# Side-chain substitutions in a minibinder against a Bacillota 3D domain-containing protein

The target is a 3D domain-containing protein from Bacillota.

Target sequence: MPSIDIEDVPVDNDSQLGTYLGKFKITHYCPCAICNGGWGAYTAWAGELIPGQTIAVNPKIIPKLSWVYVDGYGYRHAEDTGSGIGEYHIDMAVPTHSMAVALGVVYKDVYLVE

Starting binder sequence: PLEELIEEVLREFRYWMRRLGGRLDDETAAEIVELAASFGFTDADDAFIVLWVFATSPGRRINRETVRRIVDDIRRKR

Structure prediction before any mutation:
Amino acid sequence: MPSIDIEDVPVDNDSQLGTYLGKFKITHYCPCAICNGGWGAYTAWAGELIPGQTIAVNPKIIPKLSWVYVDGYGYRHAEDTGSGIGEYHIDMAVPTHSMAVALGVVYKDVYLVE
Amino acid sequence: PLEELIEEVLREFRYWMRRLGGRLDDETAAEIVELAASFGFTDADDAFIVLWVFATSPGRRINRETVRRIVDDIRRKR
Repeated sequence: MPSIDIEDVPVDNDSQLGTYLGKFKITHYCPCAICNGGWGAYTAWAGELIPGQTIAVNPKIIPKLSWVYVDGYGYRHAEDTGSGIGEYHIDMAVPTHSMAVALGVVYKDVYLVE
Repeated sequence: PLEELIEEVLREFRYWMRRLGGRLDDETAAEIVELAASFGFTDADDAFIVLWVFATSPGRRINRETVRRIVDDIRRKR
């Protein structure tokens, strides 16, 4: 069941979401190209970064280019990575720096869709 | 004023949602902005955050209580 934080939609029957990977630390980021009001940030594996779709992951845990379901967020695509990404850590791409700060750090159940 | 806030936030929202294929119509998006403003989120950056959360999390119910919870959660983290 999701905890109370920035989302409040419970997931009652989650066995069909995919393989449960565990509870992940969720952080948020806005790359500089996006923060300057333009597209043009690029991911490690999938071309152009798309806020609301792109996540940065540790590919030892979440396979590159896989889809995951993140409780309270929905489906996200493992398109990117970075040196600061821990094992059970997802960094969510968002369109503004102020949003990244406001959404902060949360912990959510994650399922591998593929 | 509320109308100007809604217009500004929806302009930014439409810009970012064009790649995602948007799940919220303008009427629903305006209602979310109005609700966020009713809880004190009257600047465009704050209202946009609330709208973005709903737009990119399609399993979330959209009502006064769920908007209030998001606003409160953001405030607690500040």

All structures and changes in binding described here are computed, not measured.

## Helix 4 and the loop before it

When Arg60Leu, Arg69Glu and Asp73Asn enter the binder in round 1, predicted affinity falls sharply. Binder Arg60 originally lies against target Glu7 and hydrogen-bonds to the backbone of target Gly72, Arg69 forms a salt bridge with target Asp8, and Asp73 has no stable partner. The variant cannot be placed reliably. Removing positive charge and adding negative charge beside this acidic loop is a plausible cause.

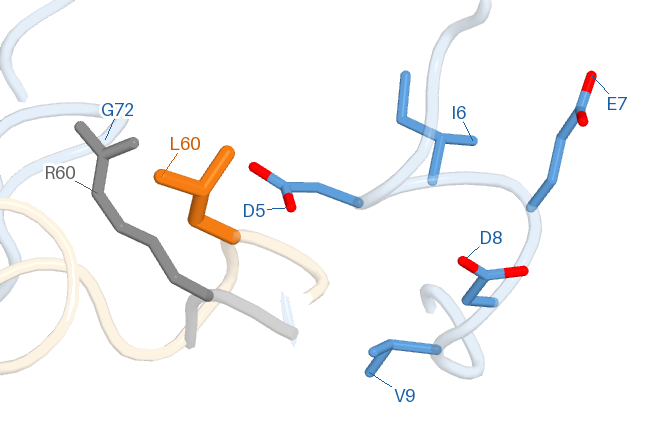
Binder Arg60Leu near target Glu7, Asp8 and Gly72, with the old side chain in gray, the new one in orange and target residues in blue. Each close-up shows one of several predicted models, with close polar atoms joined by dashes; the text goes by what most predictions agree on, which may be fewer bonds.

In round 2, predicted binding strength for the Asp45Glu, Ile49Val and Lys77Arg variant seems far lower than for the running best, still the starting design. Binder position 45 only grazes target Ser98, before and after, while Val49 keeps target Met99 and adds Leu103. Arg77 retains the lysine's hydrogen bond to the target Leu103 backbone and reaches target Tyr73 and Val106, but approaches the like charge of target Lys108. Elsewhere, binder Arg19 loses its salt bridge to target Glu48. No single substitution can be blamed.

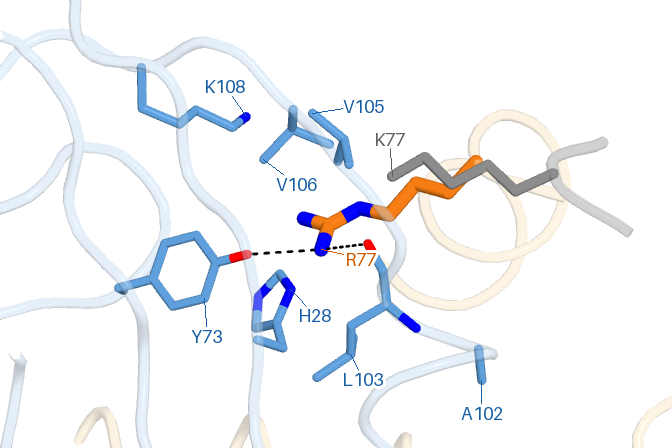
Binder Lys77Arg with target Tyr73, Leu103, Val106 and Lys108.

Round 3 alters the binder by Lys77Arg alone, and its modelled grip loosens. The backbone hydrogen bond to target Leu103 survives, and the arginine also rests against target Leu103 and Val106. In helix 1, however, binder Tyr15 leaves target Gly37 and Trp16 leaves target Trp39. The milder decline suggests that the other substitutions contributed in round 2.

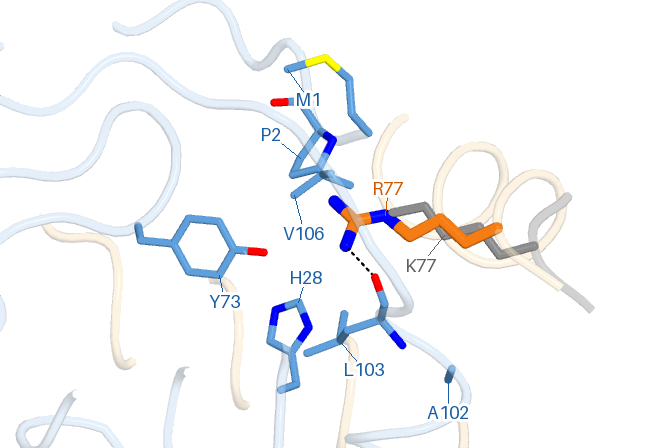
Binder Lys77Arg beside target Ala102, Leu103 and Val106.

With Ser57Gln in round 4, predicted affinity rises. The binder's loop serine touches target Tyr73 and hydrogen-bonds to the target Gly72 backbone; glutamine keeps only the tyrosine contact, and binder Arg60 also loses its bond to Gly72. In exchange, binder Thr28 meets target Ile6, Glu31 meets target Ile4, and Arg61 pairs with target Asp5. The benefit may therefore come from better seating of the target's N-terminal segment. Gln57 is carried forward.

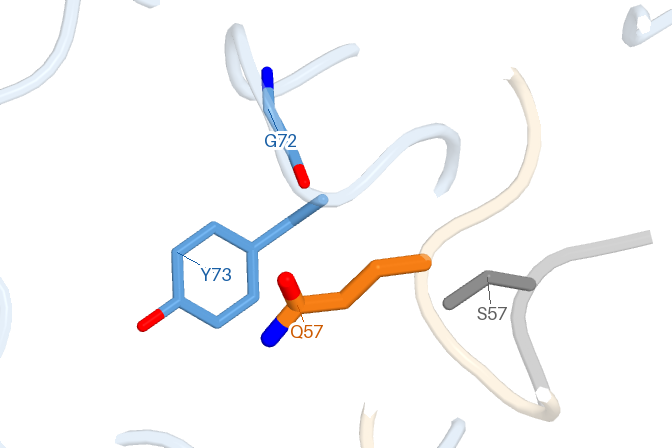
Binder Ser57Gln beside target Gly72 and Tyr73.

Round 5 applies Lys77Arg to this new background, and computed binding appears weaker than for the running best. Arginine again keeps the hydrogen bond and leans on target Leu103. Binder Tyr15 loses its bond to target Gly37, Trp16 leaves that glycine, and Glu31 leaves target Ile4. The local contacts do not explain these distant losses.

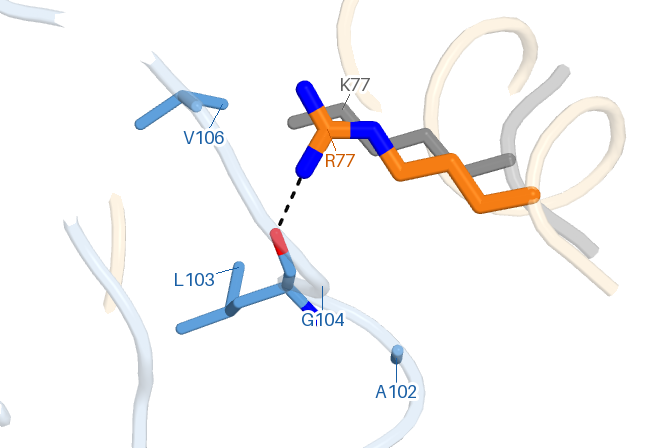
Binder Lys77Arg with target Ala102, Leu103, Gly104 and Val106.

## Helix 1 and its neighbours

The binder receives Glu12Tyr, Leu20Ala and Glu31Asp in round 6, and its predicted hold slackens greatly. Binder Glu12 brushes target Thr96, whereas tyrosine finds no lasting partner. Leu20 sits against target Ile50 and Gly52, which alanine scarcely reaches, and Asp31 gives up the glutamate's contacts with target Pro2 and Ile4. The pose shifts, perhaps because the shortened side chains no longer brace it.

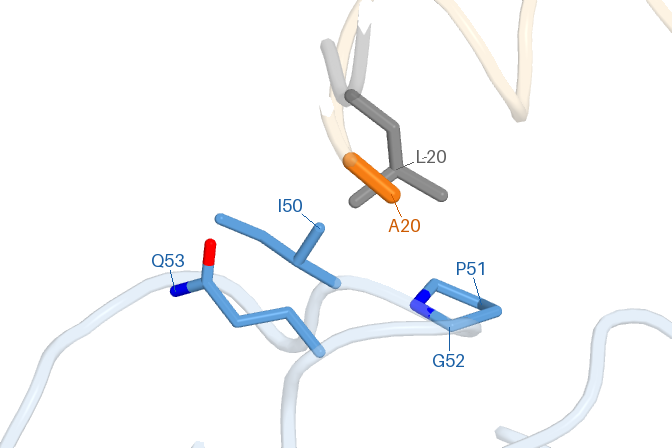
Binder Leu20Ala facing target Ile50, Pro51 and Gly52.

When Trp16Tyr is introduced in round 7, affinity is predicted to rise. The binder's tryptophan spans target Ile34, Gly37, Trp39, Pro51 and Pro95, while tyrosine keeps only the prolines. Binder Tyr15 and Arg19 also withdraw from target Trp39, and Tyr15 loses its bond to target Gly37. Lost contacts do not explain a gain, but they suggest that the Trp39 region is dispensable and that a smaller aromatic ring suits the prolines. Tyr16 is retained.

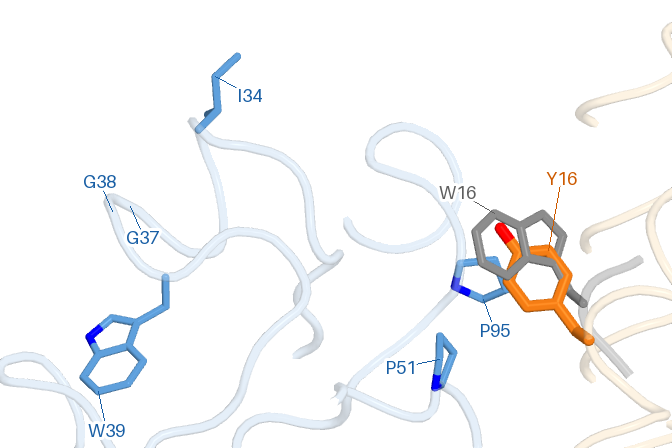
Binder Trp16Tyr among target Ile34, Gly37, Trp39, Pro51 and Pro95.

## Helix 3 and the surface around target Met99

In round 8, modelled binding for the Gly21Pro, Asp45Glu and Phe48Trp variant seems stronger than for the running best. Binder position 21, in a loop, has no steady contact either way. Where Asp45 only skims target Ser98, the longer glutamate lies against target Thr96 and Ser98 and hydrogen-bonds to both, as suits a carboxylate facing hydroxyl groups. Trp48 keeps target Met99 but loses Pro95, and binder Trp52 gains target Val94.

The new hydrogen bonds are an attractive explanation, but the substitutions are not tested separately, and Glu45 made no such bonds in round 2. All three are carried forward.

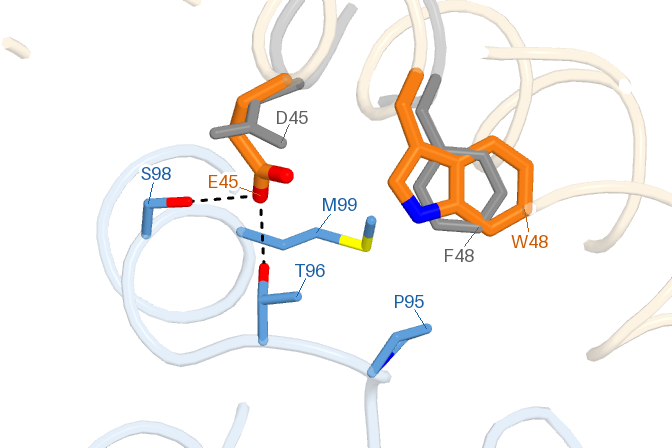
Binder Asp45Glu and Phe48Trp with target Pro95, Thr96, Ser98 and Met99.

Round 9 changes the binder by Tyr16Pro, Glu31Asp and Glu45Tyr, and its expected grip weakens drastically. No dependable pose emerges. Proline removes the aromatic ring facing target Pro51 and Pro95 and may distort helix 1. Aspartate shortens the side chain touching target Ile4, and tyrosine replaces the carboxylate bonded to target Thr96 and Ser98. Any of these could contribute.

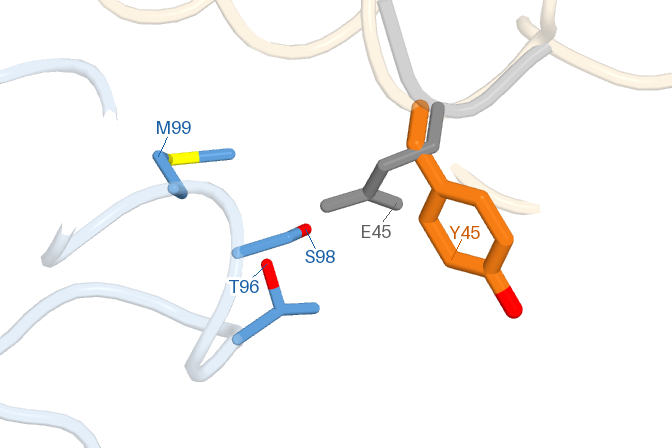
Binder Glu45Tyr, laid onto the earlier design's pose, near target Thr96, Ser98 and Met99.

With Tyr16Phe, Trp52Tyr and Lys77Tyr in round 10, predicted affinity drops steeply. In the running best, binder Tyr16 faces target Pro51 and Pro95, Trp52 covers target Pro51, Gly52, Val94, Pro95 and Met99, and Lys77 bonds to the target Leu103 backbone. The variant's position is too uncertain for new contacts to be read. A smaller ring at 52 may underfill this largely nonpolar patch, although the other changes may matter too.

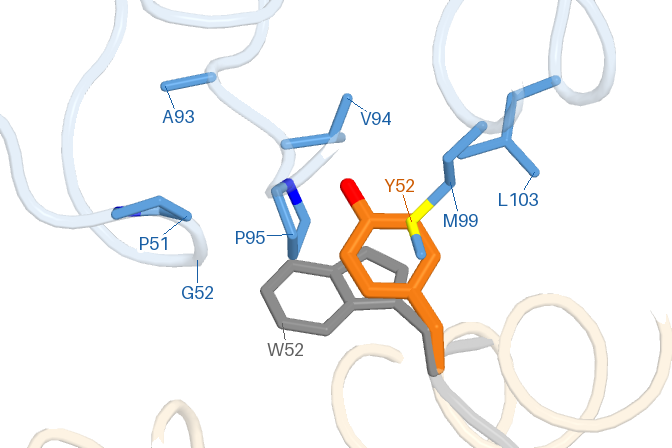
Binder Trp52Tyr, superposed on the earlier design's pose, with target Pro51, Gly52, Val94, Pro95 and Met99.

Computed binding for the Trp48Ile, Thr56Tyr and Gln57Val variant of round 11 looks much weaker than for the running best. Beforehand, binder Trp48 rests on target Met99, the Thr56 backbone bonds to target Arg76, and Gln57 lies against target Tyr73. Afterwards no arrangement is trustworthy. Isoleucine may cover the methionine less well, or a bulky tyrosine may crowd the end of helix 3.

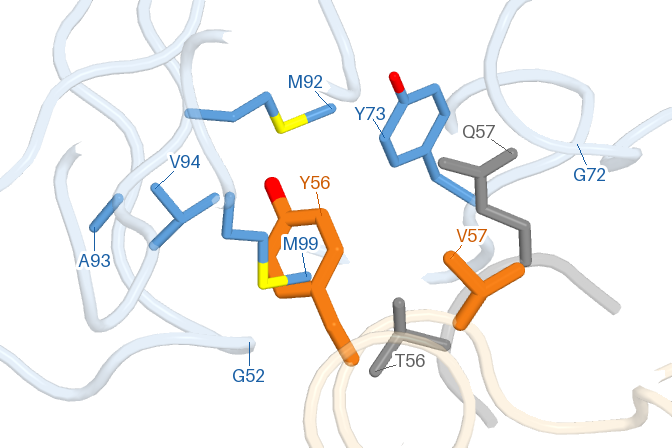
Binder Thr56Tyr and Gln57Val near target Gly52, Gly72 and Tyr73.

## The rim and centre of the interface

The binder is altered by Arg61Gln in round 12, and its predicted grip stays about as it was. The loop arginine forms salt bridges with target Asp5 and Glu7, whereas glutamine makes no persistent contact. These ion pairs apparently add little, perhaps because water competes for them. The running best keeps Arg61.

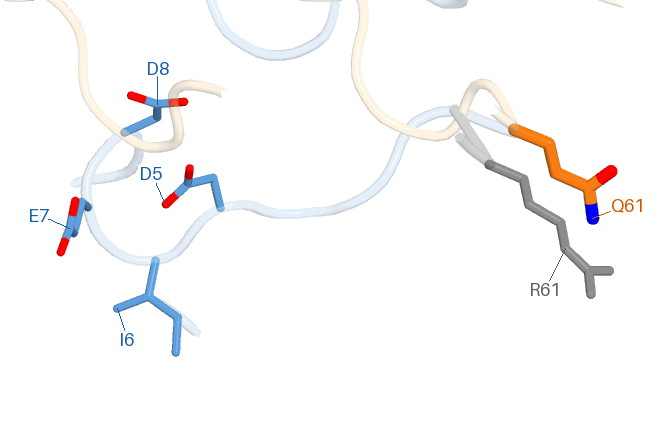
Binder Arg61Gln beside target Asp5, Ile6, Glu7 and Asp8.

When Trp52Val is made in round 13, predicted affinity falls a long way. Valine loses the tryptophan's whole footprint on target Pro51, Gly52, Val94, Pro95 and Met99, touching target Leu103 instead in a different pose. This isolated substitution suggests that the broad indole anchors the binder, and that being hydrophobic is not enough at this position.

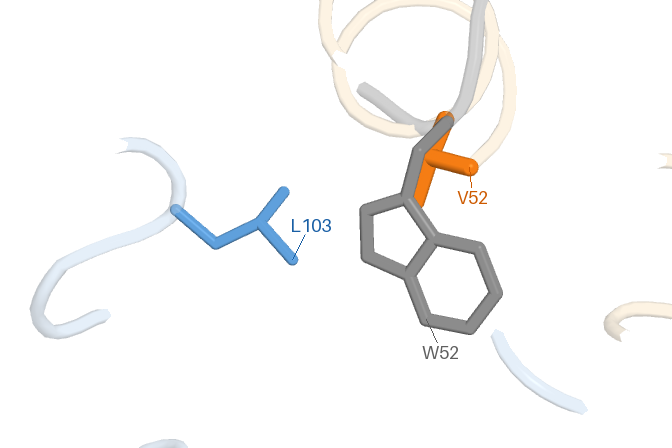
Binder Trp52Val with target Leu103, the old binder laid onto the new pose.

In round 14, the Glu45Ile, Ile62Met and Lys77Leu variant seems, by prediction, to bind far less strongly than the running best. It adopts no credible pose. Neither isoleucine nor leucine can replace the side-chain hydrogen bonds from binder Glu45 to target Thr96 and Ser98, or from Lys77 to the target Leu103 backbone. Binder Ile62 nestles against target Ile4 and Ile6 and pairs backbone to backbone with Ile6, an arrangement that flexible methionine may support less well. The effects cannot be separated.

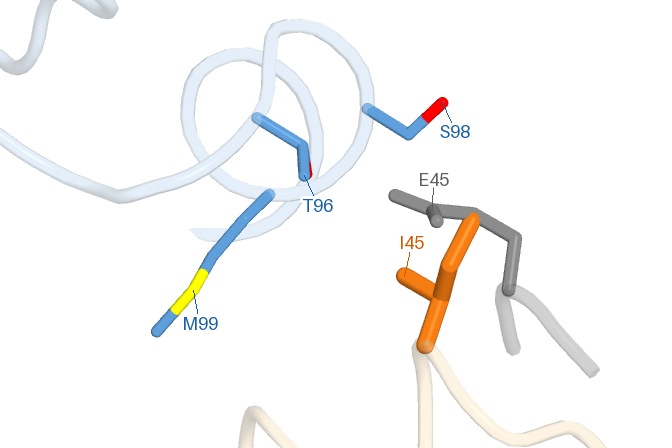
Binder Glu45Ile facing target Thr96, Ser98 and Met99.

Round 15 alters the binder by Lys77Arg once more, and its modelled hold is essentially unchanged. Arginine keeps the backbone bond to target Leu103, adds one to target Ala102 and lies against Leu103, while binder Arg23 and Gly59 engage target Asp8. The contacts with target Gly37 that it disturbed earlier are already absent, which may explain why it is now tolerated. Lys77 stays.

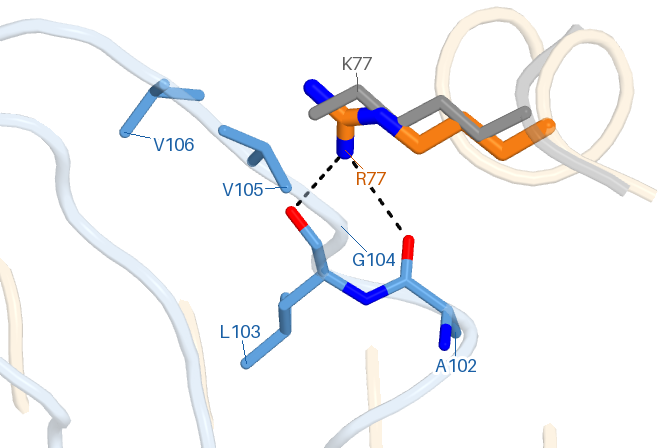
Binder Lys77Arg alongside target Ala102, Leu103 and Val106.

With Thr56Ile, Gln57Leu and Ile74Leu in round 16, expected affinity declines heavily. In the running best, the binder's Thr56 backbone bonds to target Arg76, Gln57 touches target Tyr73, and Ile74 hardly reaches target Ala102. The variant has no well-defined placement. As in round 11, positions 56 and 57 both become more hydrophobic, hinting that this turn prefers polar residues, though neither round isolates them.

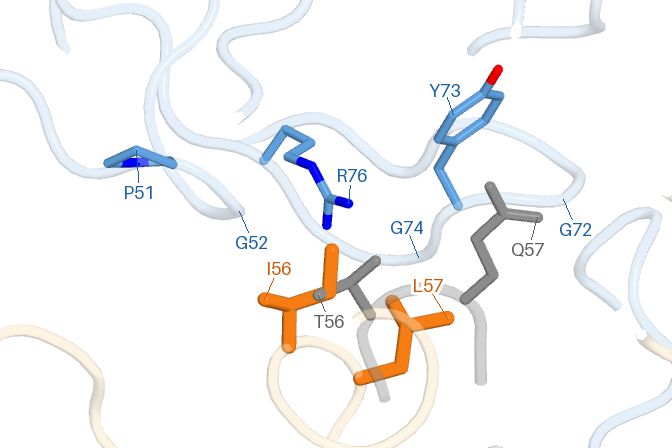
Binder Thr56Ile and Gln57Leu near target Gly72, Tyr73 and Arg76.

Predicted binding strength for the Arg19Ala variant of round 17 seems level with the running best. The arginine in binder helix 1 pairs with target Glu48 and lies against target Ile50; alanine loses the salt bridge and only brushes the isoleucine. Binder Arg23 gains a salt bridge to target Asp8, and Glu31 and Glu34 reach target Pro2. Either these compensate or the original pair contributes little. Arg19 remains.

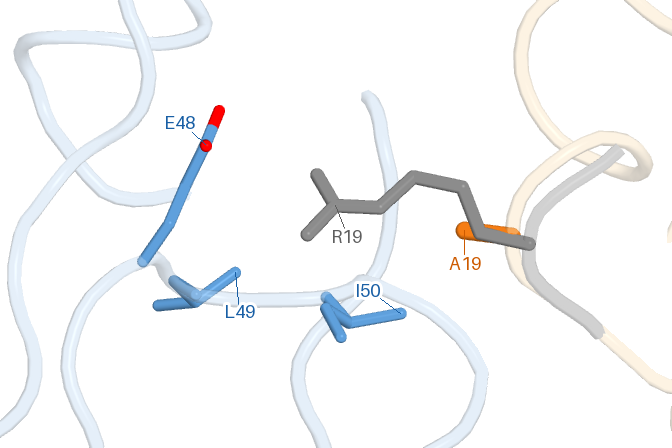
Binder Arg19Ala beside target Glu48, Leu49 and Ile50.

## What the target asks of a binder

The best design overall comes from round 8 and carries Trp16Tyr, Gly21Pro, Asp45Glu, Phe48Trp and Ser57Gln. Its interface is modelled with confidence, and it is predicted to bind far better than the starting design.

Final binder sequence: PLEELIEEVLREFRYYMRRLPGRLDDETAAEIVELAASFGFTDAEDAWIVLWVFATQPGRRINRETVRRIVDDIRRKR

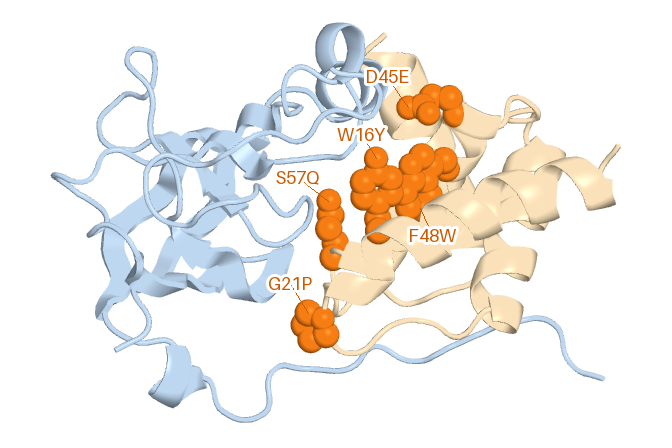
The final complex, with the target in pale blue, the binder in pale orange and the side chains that differ from the start as orange spheres.

The predictions favor a broad aromatic side chain over target Pro51, Gly52, Val94, Pro95 and Met99, supplied by binder Trp52. Beside it, they prefer tyrosine to tryptophan at binder position 16, facing the prolines, and glutamine to serine at 57, against target Tyr73. With less certainty, because the evidence comes from combined substitutions, they favor Glu45 bonding to target Thr96 and Ser98, Trp48 and Ile49 covering target Met99, Leu20 against target Gly52, and Ile62 against target Ile4 and Ile6. Lysine suffices at 77 for the target Leu103 backbone; arginine is at best neutral.

The salt bridges from binder Arg19 and Arg61 each appear dispensable, and extra contacts alone do not ensure better predicted binding. The clearest change to avoid is shrinking Trp52. More tentatively, the predictions disfavor proline at 16, shorter side chains at 20 and 31, hydrophobic replacements at 45, 56, 57 and 77, and added negative charge facing the target's acidic N-terminal loop.